The target is a YdhG-like domain-containing protein from Pseudomonadota.

Target sequence: MTTTDPRVDAYIANAAPFARPLLERLRRDVHAACSHIDESIRWGRPVFMHQGRLIAGMAAFKQHASFGYWRASEVTGAARNDGMGQFGRLRTLDDLPPAKDIAEQVRRAVTLVDSDAPRPARPRTPRPALEMPEVMRSALAAHPAAKATFDGFPPSQRRDYVEWIVEAKREDTRDRRLAQALEWLAEGKPRHWKHMPR

Starting minibinder sequence: MKSYKDMSDEELKELAEKLAEKVGNIASKSPEEQEKIYEENPEPLRELREEGEDLVEYYEENGNEELQSELFFTLMKAQQ

The predicted pose of the binder on its target:
């Protein structure tokens, strides 16, 4: 029923100590409000989803944490969105609204998702062929330690790296990802190591 | 296209806002309108989200905390 994502566990564990109880409370309150909430990582931050649709997200920074809803004005009645989330800059548990207010807001967010007209099934677009790009093949050939690590991974972990490189839209993004991949591979790390439980 | 390292914080914020706007515009269209978009580009939302993830990755290494927060919630607002 309640679905948690180990990448969210890792995000919270790596957050600044002041933020961990805030993120844990928000996570707990979201799941308490609705049993059909999934977790994921989007844009490097935890997000909460219902039926494949994003409803809320949270983040921790060095000096504050933030929490916000996808359709904030419709969920809370306030039109505020200054980039710090719906509840402003969160530093202590006292900055959070009562759990029952969060539960009501989460249930309203879920209702908004449920009340949308049924969407057609997403087009089944063929993914790009998962052939390793020549630039990646050449880079691995030039870095034997990274190549050895990559070749030793299970197929799914190799695919994760290839997808990450292939998905880059911009050349400078592709080059940056490839350089990072070589570093992580030289350290024995799979693509998603930052979001894996430790 | 200008490299992220050559862009100011304001230029990067504007880029994030433009990405969020493009995603939201596509996601809010009727199913028929979306089908026409997909005929020309089968993965328009995926590409835009990936560019947004590229920008966030850049700022995890190089940017300030307030911009990172602003980018996250801006991109989240544009989701579906």
């Amino acid at each position: 029923m309640t679905t948690t994502d180990p990448r969210v566990d890792a995000y919270i564990a790596n957050a600044a100590p002041f933020a961990r109880p805030l993120l844990e409370r928000l996570r707990r309150d979201v799941h308490a409000a609705c049993s059909h909430i999934d977790e994921s990582i989007r844009w490097g931050r935890p997000v909460f989803m219902h039926q494949g649709r994003l409803i809320a997200g949270m983040a921790a920074f060095k000096q504050h944490a933030s929490f916000g809803y996808w359709r904030a004005s419709e969920v809370t009645g306030a039109a505020r969105n200054d980039g710090m989330g719906q509840f402003g800059r969160l530093r202590t548990l006292d900055d959070l609204p009562p759990a029952k207010d969060i539960a009501e807001q989460v249930r309203r967010a879920v209702t908004l998702v449920d009340s949308d007209a049924p969407r057609p099934a997403r087009p089944r677009t063929p993914r790009p062929a998962l052939e390793m790009p020549e630039v990646m093949r050449s880079a691995l050939a030039a870095h034997p330690a990274a190549k050895a690590t990559f070749d030793g991974f299970p197929p799914s972990q190799r695919r994760d790296y290839v997808e990450w490189i292939v998905e880059a839209k911009r050349e400078d993004t592709r080059d940056r990802r490839l350089a990072q991949a070589l570093e992580w591979l030289a350290e024995g790390k799979p693509r998603h190591w930052k979001h894996m439980p430790r | 296209m200008k490299s992220y390292k050559d862009m100011s914080d304001e230029e990067l914020k504007e880029l994030a806002e433009k990405l969020a706007e493009k995603v939201g515009n596509i996601a809010s269209k009727s199913p028929e309108e979306q089908e026409k978009i997909y005929e020309e580009n089968p993965e328009p939302l995926r590409e835009l989200r990936e560019e947004g993830e590229d920008l966030v990755e850049y700022y995890e290494e190089n940017g300030n905390e307030e911009l990172q927060s602003e980018l996250f919630f801006t991109l989240m607002k544009a989701q579906q």

All structures and outcomes here are computed predictions, judged at the binding interface rather than measured.

Trial 1 combined E43->P, in a binder loop that grazed target T125, with L75->I, at a helix 4 leucine resting on target W43. The variant ranked lower than the starting design and could not be placed reliably on the target. Proline may have constrained the loop, or the branched isoleucine may have fitted less well, but neither was tested alone.

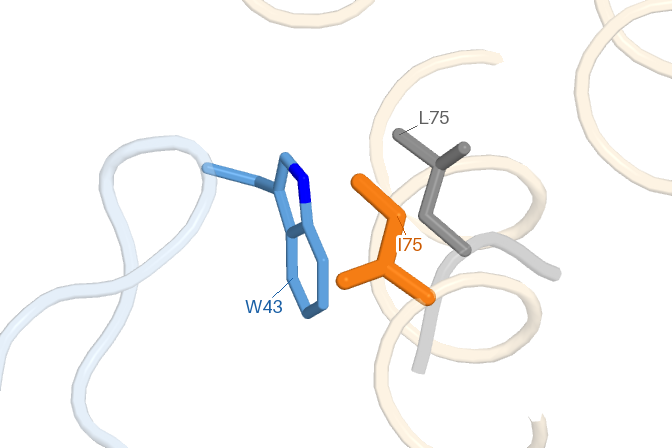
L75->I beside target W43, overlaid on the earlier pose, with the old side chain gray, the new one orange and target residues blue. Each close-up shows one of several predicted models, with close polar atoms joined by dashes; the text follows the consensus of the predictions, so the two can differ.

Trial 2 made V56->A and E60->V in helix 3, where V56 lay against target W43 and E60 formed a salt bridge with target R45. Computed binding was about unchanged, and the starting design stayed. A56 still reached W43, V60 only brushed W43 and R45, and binder D54 lost hydrogen bonds to target T173 and R176. The salt bridge appeared dispensable here.

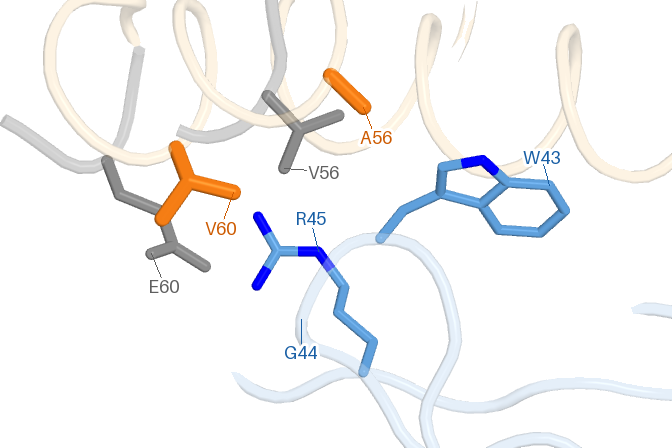
V56->A and E60->V with target W43, G44 and R45.

Trial 3 introduced E57->Q, E60->Q and E65->S. E57 had paired with target R176 and R177, and E60 with R45, while E65 touched target F61 and K62 and hydrogen-bonded to the backbone of K62 and Q63. This was a poorer predicted binder than the start, with no dependable placement. Removing so much negative charge opposite basic residues may have been the cause.

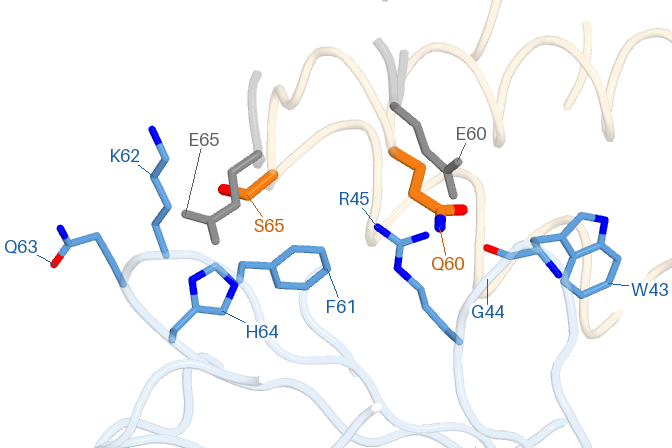
E60->Q and E65->S near target W43, R45, F61 and K62.

Trial 4 tested E61->Q, at a helix 3 position without a steady target partner. It ranked about level with the start and was not kept. Q61 skimmed target R176 and Q180, binder E35 gained contact with target P120, and binder D54 lost its hydrogen bond to T173. Charge at this peripheral position seemed to matter little.

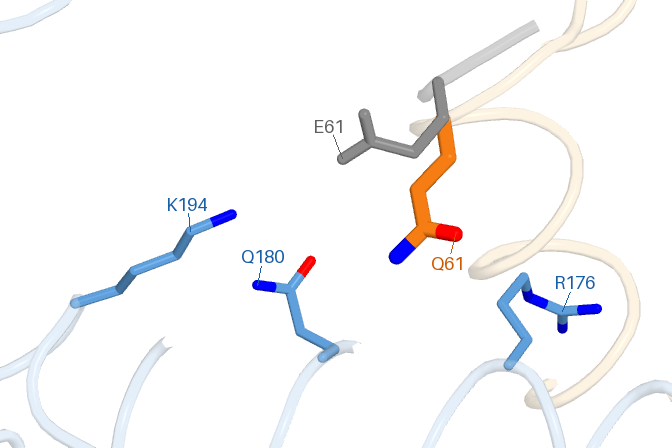
E61->Q with target R176, Q180 and K194.

Trial 5 paired E66->F with F72->M in helix 4. E66 had touched target M84 and formed a salt bridge with R89, while F72 sat among target W43, R45, V47, G57, M58 and A59. The modelled interaction got weaker than at the start, and the binder's position became uncertain. Losing the charge pair, the flat aromatic ring or both could account for this.

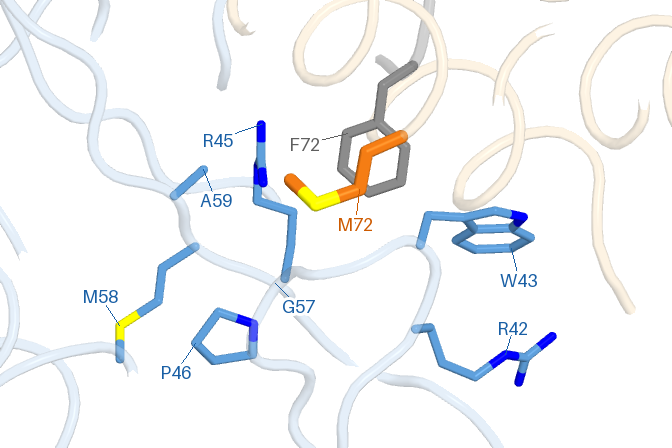
F72->M among target W43, R45, G57, M58 and A59.

Trial 6 made A27->M, in helix 1 with no regular target contact, and E70->L, at a helix 4 residue that only grazed target G83. The design ranked higher and became the running best. L70 settled against G83, with a hydrogen bond between their backbones, while M27 found no steady partner. That points to L70, perhaps because a nonpolar side chain lies more easily against glycine, although it was not isolated.

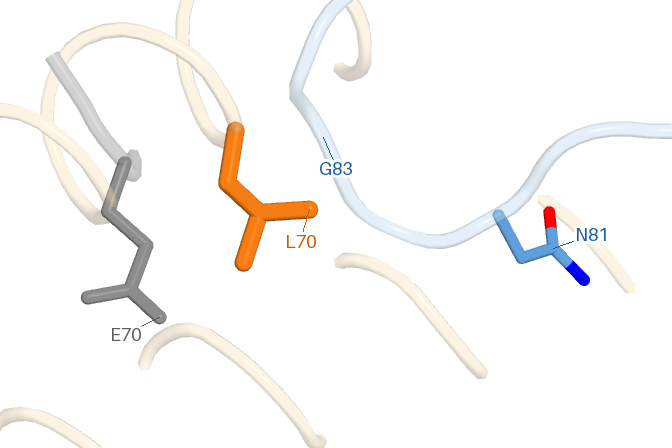
E70->L near target N81 and G83, with the old binder overlaid on the new pose.

Trial 7 brought together F72->H and M76->I. F72 occupied its pocket between target W43 and A59, and M76, a helical turn along, lay across target L54, A56, G68, Y69 and W70. Computed binding fell far below that of the running best, and no reliable arrangement emerged. A smaller, polar ring probably suited the largely nonpolar pocket badly, though this trial could not separate the substitutions.

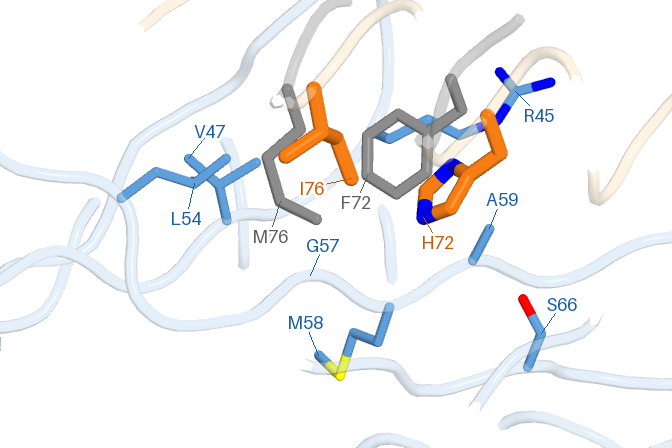
F72->H and M76->I with target R45, V47, L54, G57 and A59.

Trial 8 changed a binder loop residue with no lasting target contact, G63->E. It was predicted to bind worse than the running best. E63 found no steady partner either, and the binder shifted on the target. Direct contacts do not explain the loss, but glycine may allow a turn that positions helix 4.

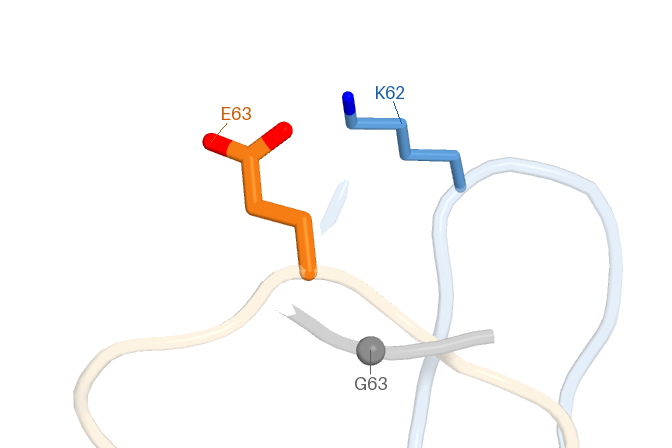
G63->E near target K62.

Trial 9 combined F72->E, in the pocket bordered by target W43 and V47, with Q80->Y, at the terminal residue that brushed target R53 and W70. The variant ranked far lower than the running best and had no trustworthy placement. Burying a carboxylate where phenylalanine had been was the likely cost, even with target R45 nearby, although the tyrosine may have contributed.

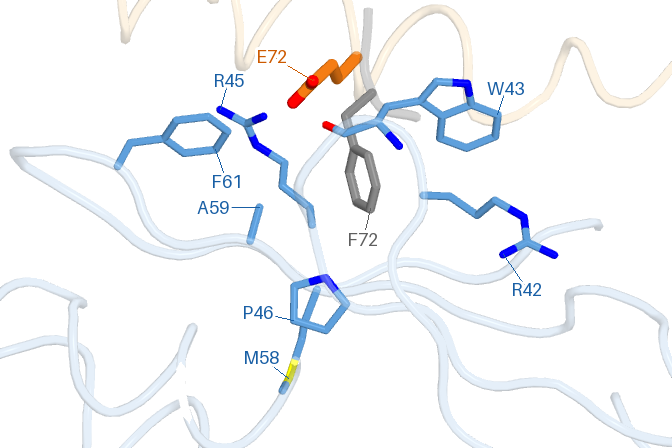
F72->E among target W43, R45, M58 and A59, overlaid on the earlier pose.

Trial 10 made Q34->R in helix 2, where the glutamine had no consistent target contact. The modelled interaction got stronger, and the substitution was carried forward. R34 sat near the like charge of target R71, which does not explain a gain. The benefit may have been indirect: binder E50 reached target K169 and binder Q79 gained a backbone hydrogen bond with target W70, although binder Y38 left target R122.

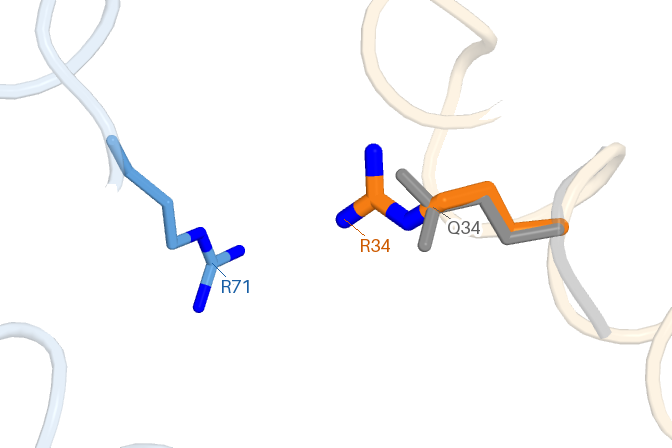
Q34->R beside target R71, with the old binder overlaid on the new pose.

Trial 11 shortened neighboring helix 4 residues with E65->S and E66->D. E65 had touched target F61 and K62 and bonded to the K62 backbone, while E66 engaged M84 and R89. Computed binding went down relative to the running best. D66 kept both partners, but S65 retained only F61, and binder Q68 lost its hydrogen bond to target R45. Renewed contacts of binder L70 with G83 and binder M76 with L54 did not compensate. Lost reach at position 65 seems the likelier cause.

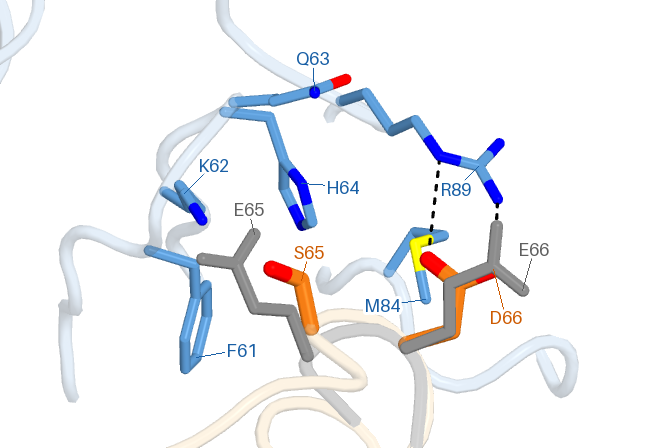
E65->S and E66->D with target F61, K62, M84 and R89.

Trial 12 introduced E43->H, F72->I and Q80->R. Binder E43 had skimmed target R122, F72 filled its pocket, and Q80 made a backbone hydrogen bond with target R53. The result was a poorer predicted binder than the running best. H43 had no steady partner and R80 kept the backbone bond, while I72 touched only W43 and R45, giving up V47, G57, M58 and A59. Binder F73 and Q79 also lost contacts, though S3 and M76 gained some. Isoleucine was probably too short to fill the pocket.

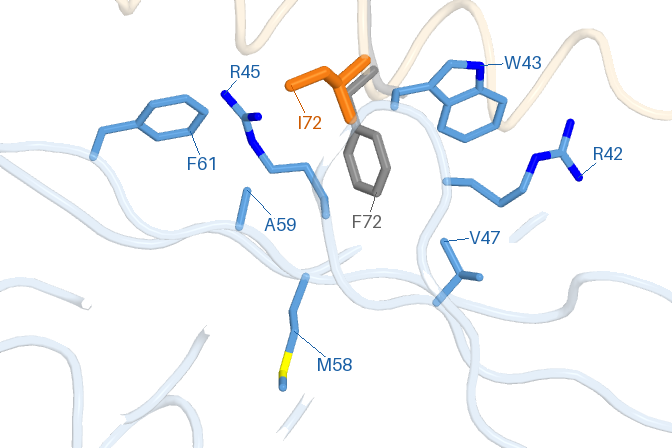
F72->I with target W43, R45, V47, M58 and A59.

Trial 13 made E57->D, S69->E and M76->I. E57 had bonded to target W164 and R177, S69 touched F61 and bonded to the G83 backbone, and M76 covered A56, G57, G68, Y69 and W70. The design was predicted to bind better, and all three substitutions entered the running best. D57 kept its partners, I76 met target L54, G57 and W70, and binder F73 gained target M84. E69 lay against target F61, H64 and M84 and hydrogen-bonded to H64 and S66, making its longer reach a plausible, unisolated source of the gain. The presence of I76 here also suggests that H72 was the main problem in trial 7.

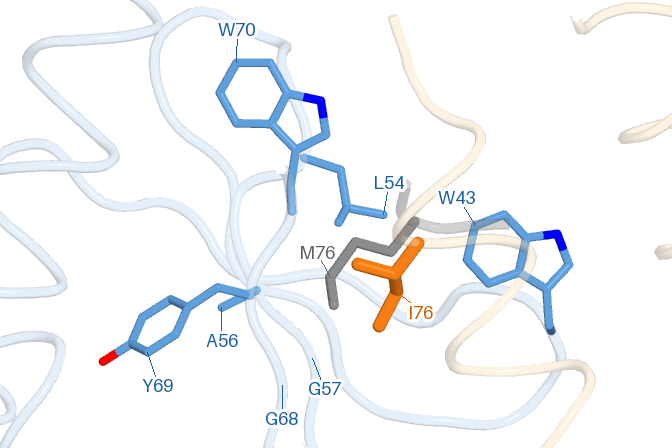
M76->I among target L54, A56, G57, G68, Y69 and W70.

Trial 14 paired S28->A, in helix 1 without a steady target contact, with V56->L, which lay against target W43. Computed binding went up, and both were kept. A28 remained unengaged and L56 stayed on W43 as the binder shifted. Binder E60 regained its salt bridge with R45, while E50, D54 and D57 lost their contacts with target K169, T173 and R177, respectively. The larger leucine may have reseated helix 3, or both substitutions may have favored helical structure.

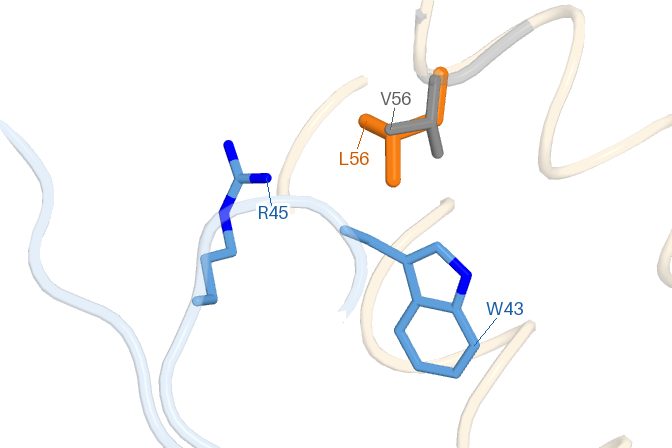
V56->L beside target W43 and R45, with the old binder overlaid on the new pose.

Trial 15 tested E50->I, at a helix 3 position that by then had no steady partner. The modelled interaction was about as strong as before, and the running best stood. I50 touched target E167, and a shift brought the binder's first three residues against target R170 and D172. These peripheral contacts apparently added little.

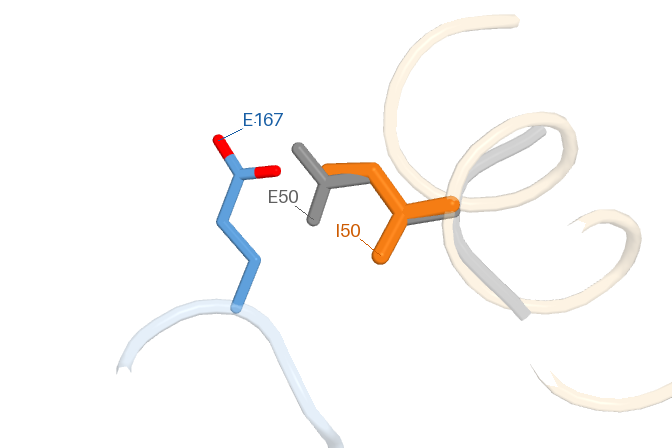
E50->I near target E167, with the old binder overlaid on the new pose.

The best design overall came from trial 14 and carried A27->M, S28->A, Q34->R, V56->L, E57->D, S69->E, E70->L and M76->I. It ranked far higher than the start, with a confidently predicted interface.

Final sequence: MKSYKDMSDEELKELAEKLAEKVGNIMAKSPEEREKIYEENPEPLRELREEGEDLLDYYEENGNEELQELLFFTLIKAQQ

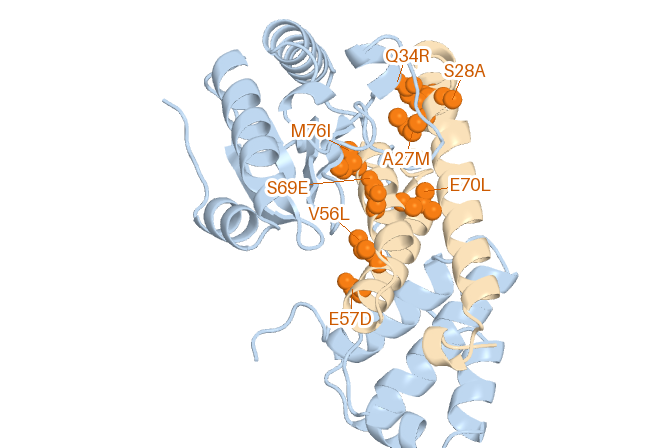
The final complex, with the target pale blue, the binder pale orange and side chains that differ from the start as orange spheres.

The predictions favor an interface built on binder helix 4, with phenylalanine at 72 filling the pocket formed by target W43, R45, V47 and G57 to A59. Nonpolar neighbors extend that patch: F73 against target S66 to G68, M84 and G85, I76 against L54, G57 and W70, and L75 and helix 3's L56 against W43. Long acidic side chains appear to suit positions 65 and 69, where they reach the target's K62 backbone, H64 and S66. Arginine is favored at 34, where it paired with target E74 in the final model, and leucine at 70 accompanied a gain.

The predictions argue against replacing binder F72, since every variant with methionine, isoleucine, histidine or glutamate there ranked lower, the last two by far, though each carried other substitutions. They also favor keeping G63 and caution against shortening E65 or removing several interface acids at once. Added contacts at the rim, as at binder positions 50 and 61, brought no clear predicted benefit.